# Shaping a nanobody for a DUF1413 domain

A surface that mixes lysines with exposed hydrophobic side chains poses an awkward chemical problem. A binder has to cover the greasy parts while giving nearby charges either a partner or access to water. The DUF1413 domain-containing protein from Aeromonas presents such a site, spread over helix, strand and loop, and our binder is a nanobody.

All structures here are computed, and each change in binding reflects how a prediction model rates the interface rather than a measurement.

Target sequence: MNMLNTAQIAQAQQLVDNMAKGTYTVKQIFGTSWANVPKKNLYGKCFKDAVMNGKINNIGFNTIKSNNHNVYDIK

Starting nanobody: QVQLQESGGGLVQAGSSLRLACAATGSSFPLKFMGWYRQAPGKQRGMVAIITSGGVAVYADSVKGRFTISRDNAKNTVYLQMNSLKPEDTATYYCHAEPFYVDDDDDDDYDYWGQGTQVTVSS

Numbering runs sequentially along each chain, with no antibody scheme. Each candidate is built on and compared with the reference, the best design up to that point.

## 1. K32V

Binder K32, in CDR1, rests against D49 on a target helix. For the K32V variant, predicted binding deteriorates, and the reference stands.

The model finds no reliable pose, so there are no new contacts to read. Valine gives up a positive charge beside an acid, which may matter with the loops as they currently are.

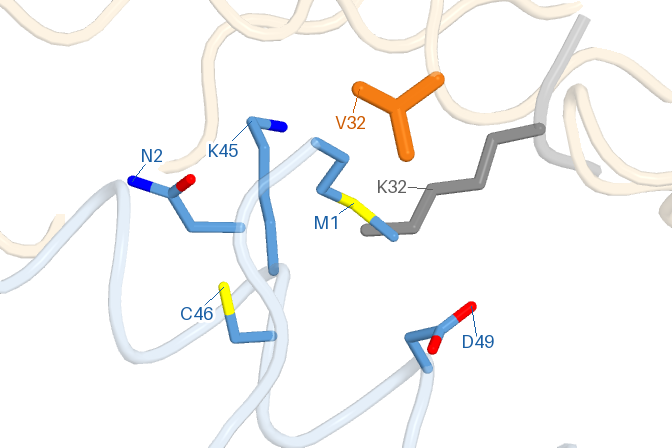
Close-up of K32V near target K45 and D49, with the old side chain in gray, the new one in orange and target residues in blue. In every panel, a dashed line is a polar contact in that particular model; the text goes by what most predictions agree on, which may be fewer bonds.

## 2. K32R/F33R

Next to binder K32 and its contact with target D49, binder F33 lies across target K48, D49 and M52. With K32R/F33R in place, predicted binding falls sharply, and both changes are dropped.

No dependable pose emerges. Replacing an aromatic ring with a positive charge beside target K48 and M52 is a plausible cost, though the two changes cannot be separated.

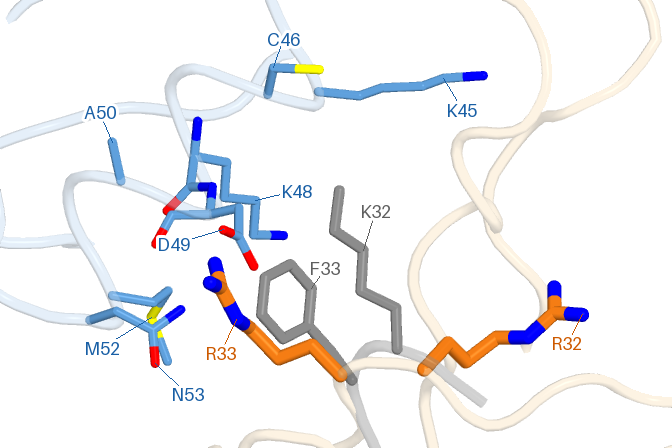
K32R/F33R laid onto the earlier design's pose, near target K45, K48, D49 and M52.

## 3. H96M/D103M

In CDR3, binder H96 sits against I64 on a target strand, while binder D103 only grazes target L42. Introducing H96M/D103M greatly decreases predicted affinity, so the reference stays.

Methionine might seem a natural partner for either hydrophobic residue, yet the model cannot place this binder with confidence. Losing the histidine ring or the acid could be responsible.

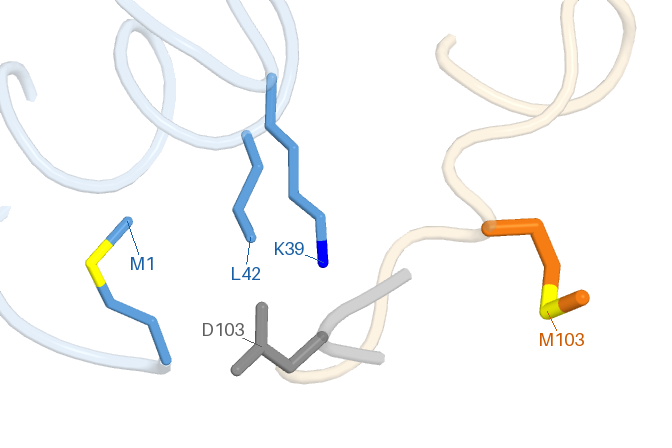
D103M laid onto the earlier design's pose, near target M1, K39 and L42.

## 4. H96V/D103F

The same binder residues, H96 on target I64 and D103 at the edge of target L42, now become valine and phenylalanine. H96V/D103F leaves the predicted hold on the target far looser, and is discarded.

Again the pose is uncertain. Two different hydrophobic pairs give the same result, suggesting that at least one of these positions depends on its original shape or polarity.

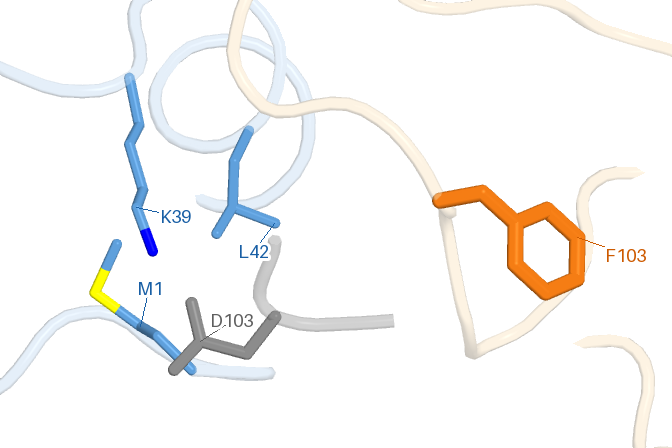
D103F laid onto the earlier design's pose, near target M1, K39 and L42.

## 5. D109E

Binder D109, at the end of a run of aspartates in CDR3, brushes target K45. The computed verdict on D109E is a roughly equivalent binder, so aspartate stays.

Glutamate keeps the charge and adds a methylene, but its contact with the lysine is just as faint. The extra reach appears to buy nothing.

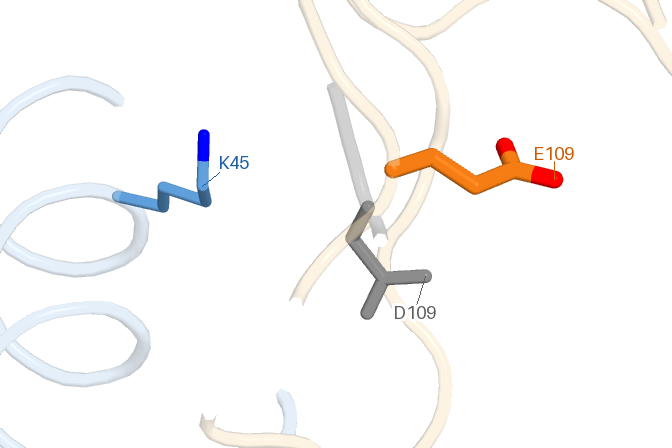
Close-up of D109E beside target K45.

## 6. V58N

Binder V58, in CDR2, leans on target M52. Predicted binding of the V58N variant is stronger than that of the reference, and it becomes the new reference.

Asparagine keeps the packing and adds a hydrogen bond to the backbone of M52. A small amide probably suits this spot because it can lie against the methionine while reaching polar main-chain atoms, which valine's side chain cannot bond with.

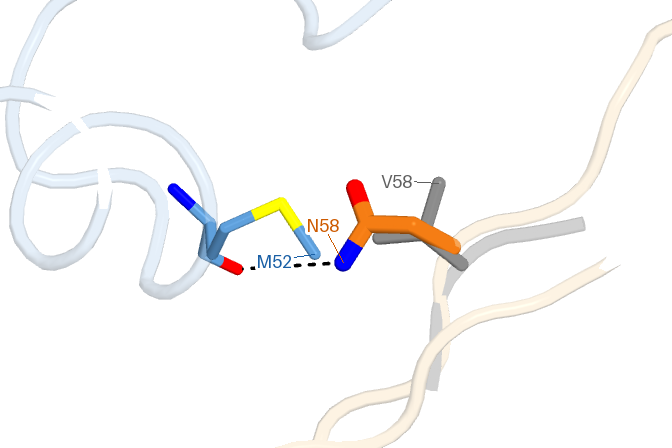
Close-up of V58N beside target M52.

## 7. P99R/Y101N

In CDR3, binder P99 has no consistent target contact, while binder Y101 lies against target L42 and K45. For the P99R/Y101N variant, predicted binding improves, and both changes are carried forward.

Binder R99 also lacks a steady partner, and N101 only skims target L42. Elsewhere, binder K32 gains a salt bridge with target D49 and binder W113 a hydrogen bond to target N68, while binder N58 loses its bond to the target backbone. Removing a rigid proline and a bulky ring may let the loop settle differently, but neither change can claim the credit alone.

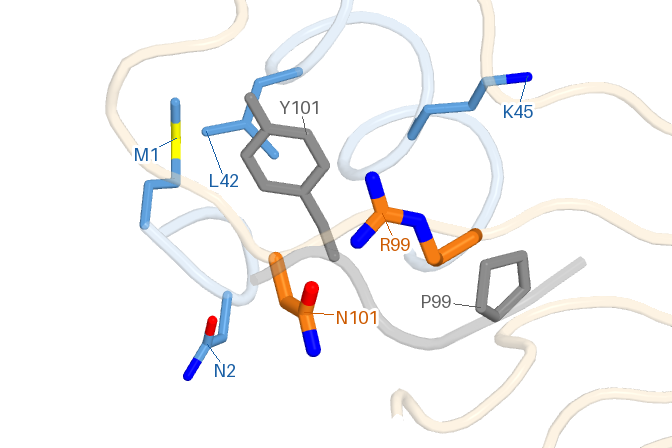
Close-up of P99R/Y101N near target M1, N2, L42 and K45.

## 8. F100Q

Binder F100, in CDR3, touches N2 near the target's N-terminus. With F100Q in place, predicted binding rises, giving a new reference.

The glutamine makes no lasting contact itself. Instead, binder N101 now lies against target N2 and hydrogen-bonds to its backbone, and binder D104 meets target K39. The benefit seems indirect: a flexible polar side chain may let its neighbors approach this polar rim.

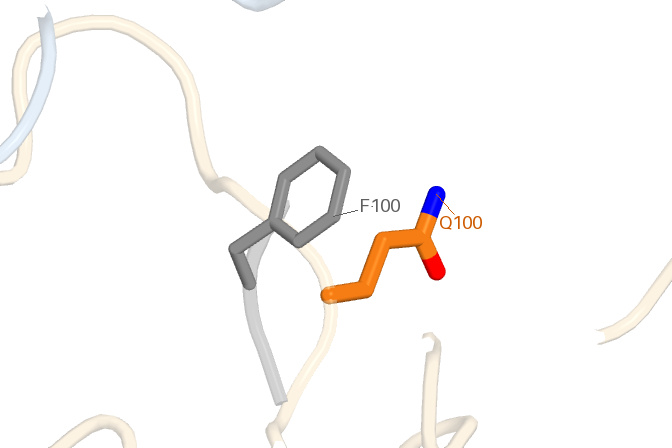
Close-up of F100Q with the old binder laid onto the new pose, where no target residue is close enough to be drawn.

## 9. D111N

Binder D111, late in CDR3, forms a salt bridge with target K45 and contacts target N68. Introducing D111N increases predicted affinity, and the change is kept.

The neutral amide gives up the salt bridge and only just reaches target I64. Binder N58 regains its bond to the backbone of target M52, but binder R45 and M47 lose hydrogen bonds to target K65 and T63. Binder K64 also comes close to the like charge of target K75. These contacts do not explain the gain, though a loop so rich in acids may be more comfortable with one fewer.

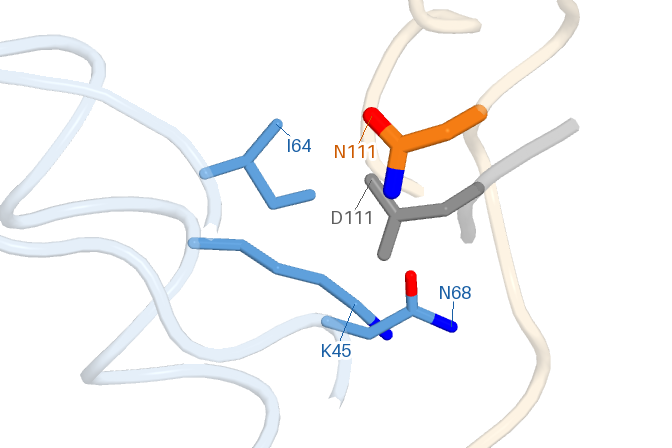
Close-up of D111N near target K45, I64 and N68.

## 10. F33W/D105E

Binder F33 covers target K48, D49 and M52. In CDR3, binder D105 nestles against target K39 and N41, with hydrogen bonds involving the backbone of target N41 and L42. F33W/D105E leaves the predicted hold much looser, and the reference is unchanged.

Binder W33 hydrogen-bonds to target D49 and still touches M52, but no longer covers K48. Binder E105 loses steady contact altogether, and binder T52 slips off target M52. Both changes are conservative on paper, but a short aspartate can fit backbone geometry that glutamate overshoots, and a larger ring may disturb nearby packing. Either could contribute.

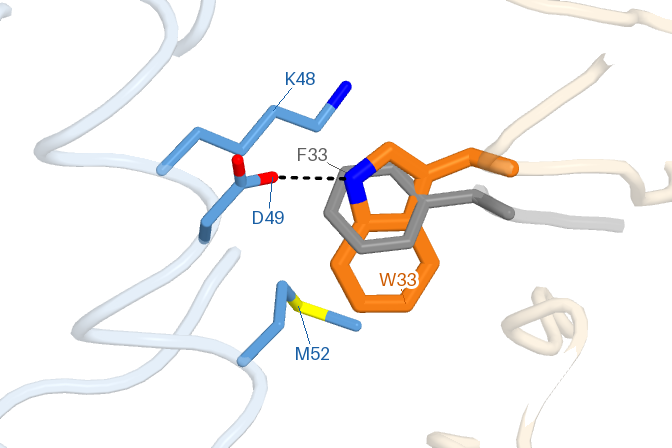
Close-up of F33W near target K48, D49 and M52.

## 11. N101D

In the current reference, binder N101 hydrogen-bonds to target D49. The computed verdict on N101D is an impaired binder, so asparagine stays.

The aspartate lies against target K45 and forms a salt bridge with it, but the bond to D49 is gone. An amide can donate a hydrogen bond to that acid, whereas a carboxylate repels it. The new ion pair apparently does not cover the cost.

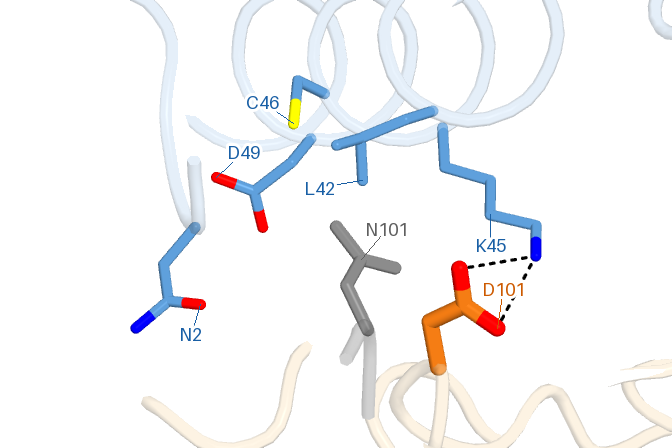
Close-up of N101D near target L42, K45 and D49.

## 12. N58S/N101Y

Binder N58 touches target M52 and bonds to its backbone, while binder N101 bonds to target D49. Predicted binding of N58S/N101Y is weaker than that of the reference, and neither change is kept.

Binder S58 still touches M52, and the restored tyrosine spreads over target N41, L42 and K45. Binder M47 even recovers its backbone bond to target T63. Both asparagines' hydrogen bonds disappear, however, and the added packing may not make up for them.

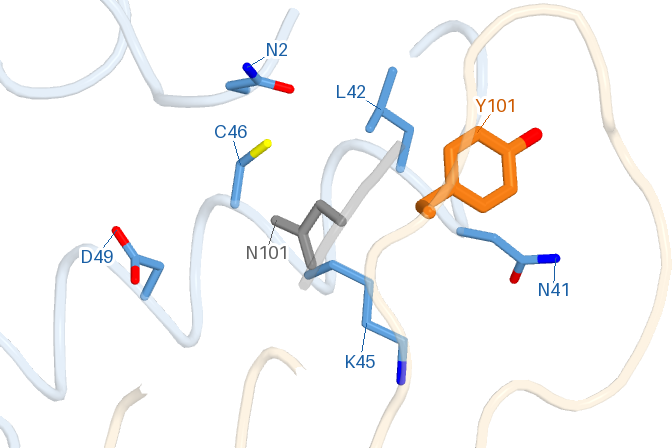
Close-up of N101Y near target N41, L42, K45 and D49.

## 13. N58Y/D107H

This candidate changes binder N58, with its packing and hydrogen bond at target M52, and binder D107, which lightly touches target N41. For N58Y/D107H, predicted binding deteriorates steeply, and the reference holds.

Binder Y58 keeps both interactions with M52, although binder T52 loses its contact there. Binder H107 finds no regular partner, while binder D104 and D106 engage target K39. Crowding in CDR2 or a reshuffled acidic loop could be at fault, but the contacts do not account for so large a drop.

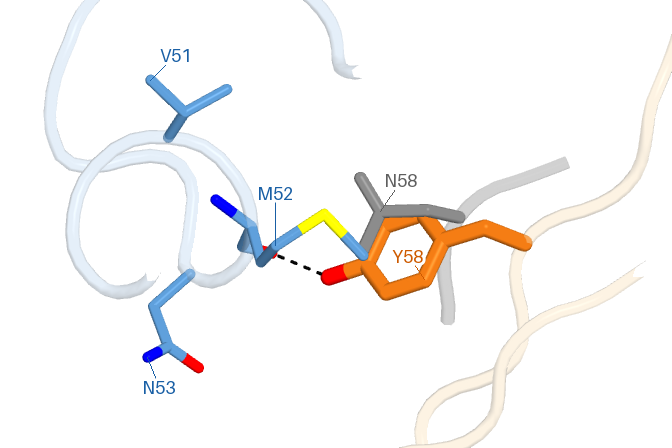
Close-up of N58Y near target V51, M52 and N53.

## 14. F29Y/K32V

In CDR1, binder F29 has no persistent target contact, and binder K32 is salt-bridged to target D49. With F29Y/K32V in place, predicted binding rises, and this becomes the reference.

Binder Y29 still has no steady contact, while V32 settles against target M1 and K45. Binder R45 and M47 regain their hydrogen bonds to the target strand, and the backbone of binder R99 bonds to target K45. Binder F33 loses its packing on target M52, and binder N58 its hydrogen bond there.

K32V alone lowered predicted binding in the starting design. Its effect may depend on the remodelled CDR3 or on Y29, and this pair cannot tell us which change drives the gain.

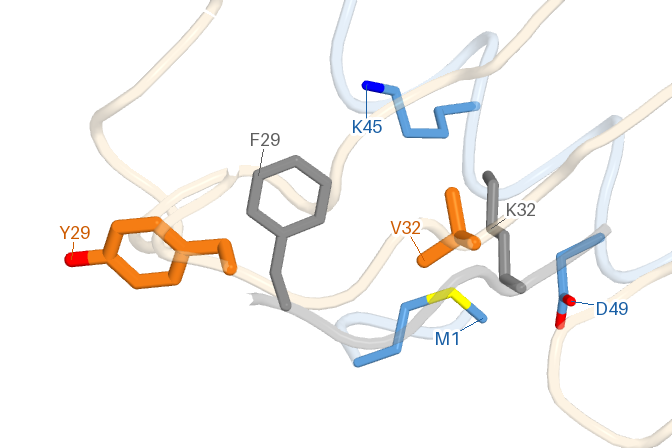
Close-up of F29Y/K32V near target M1, K45 and D49.

## 15. A57T

Binder A57, in CDR2, is at the fringe of target M52. Introducing A57T leaves predicted affinity essentially unchanged, so alanine stays.

Threonine makes the same glancing contact. The position seems too peripheral for a slightly larger, more polar side chain to matter.

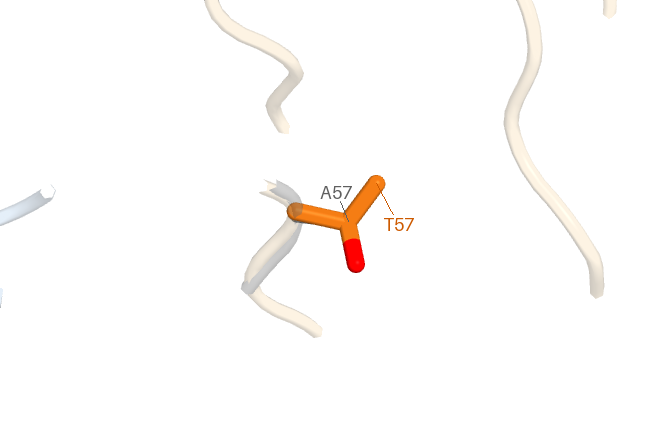
Close-up of A57T, with no target residue close enough to be drawn.

## 16. I50L

Binder I50, in CDR2, packs against both M52 on the target helix and F61 on a strand. I50L leaves the predicted hold far looser, and isoleucine is retained.

Leucine touches the same residues, yet CDR3 contacts shift: binder R99 and N101 lose their hydrogen bonds to target K45, and binder D107 leaves target K39. Moving the side chain's branch point may alter how the whole nanobody sits, even with size and hydrophobicity preserved.

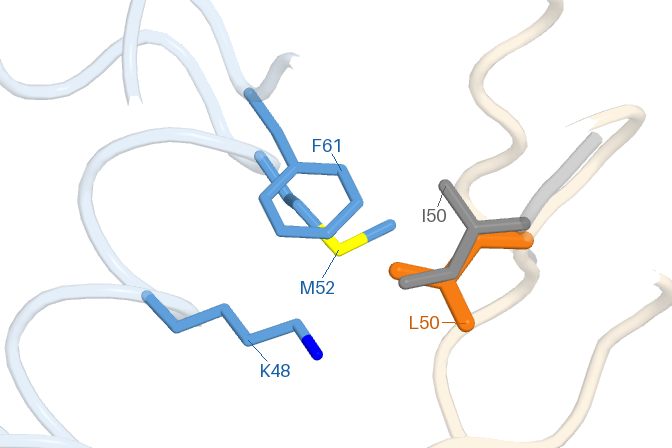
Close-up of I50L near target K48, M52 and F61.

## What this target wants from a binder

The best design is candidate 14, predicted to bind far better than the start and with a confidently modelled interface. It carries F29Y/K32V/V58N/P99R/F100Q/Y101N/D111N.

Final nanobody: QVQLQESGGGLVQAGSSLRLACAATGSSYPLVFMGWYRQAPGKQRGMVAIITSGGVANYADSVKGRFTISRDNAKNTVYLQMNSLKPEDTATYYCHAERQNVDDDDDDDYNYWGQGTQVTVSS

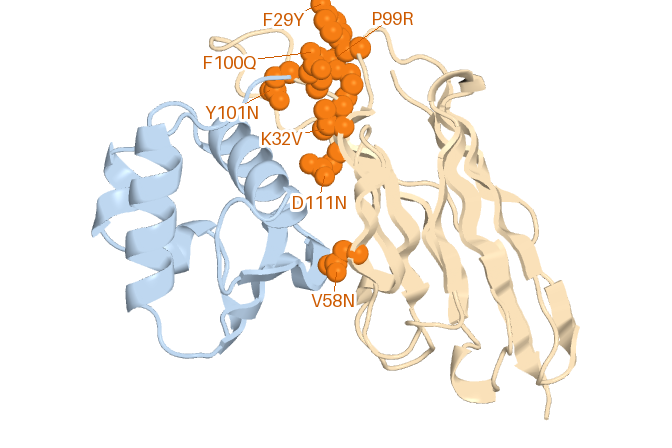
The final complex, with the target in pale blue, the binder in pale orange and side chains that differ from the start as orange spheres.

The predictions favor a closely fitted hydrophobic center. Binder I50, specifically isoleucine, covers target M52 and F61, with binder M47 alongside. Binder Y37, H96 and W113 gather around target I64, and binder R45 and M47 hydrogen-bond along that strand. On the helix, binder F33 lies over target K48 and D49, and binder E98 pairs with K48. Valine at binder position 32 meets target M1 and K45, but is favored only in the later design, together with Y29.

Around that center, the predictions favor neutral amides at binder positions 58, 100, 101 and 111. In the final model, N58 bonds to the backbone of target F61, and N101 to target K45. The acidic stretch of CDR3 supplies further hydrogen bonds, notably from binder D107 to the backbone of target K40, N41 and L42.

The predictions argue against leucine at binder position 50 and an acid at 101. Paired changes also suggest caution with hydrophobic replacements at 96 and 103, arginine or tryptophan at 33, and disturbing the aspartates at 105 and 107. On this lysine-rich surface, a salt bridge alone is a poor guide to predicted binding, and fit and hydrogen-bond geometry appear to count for more.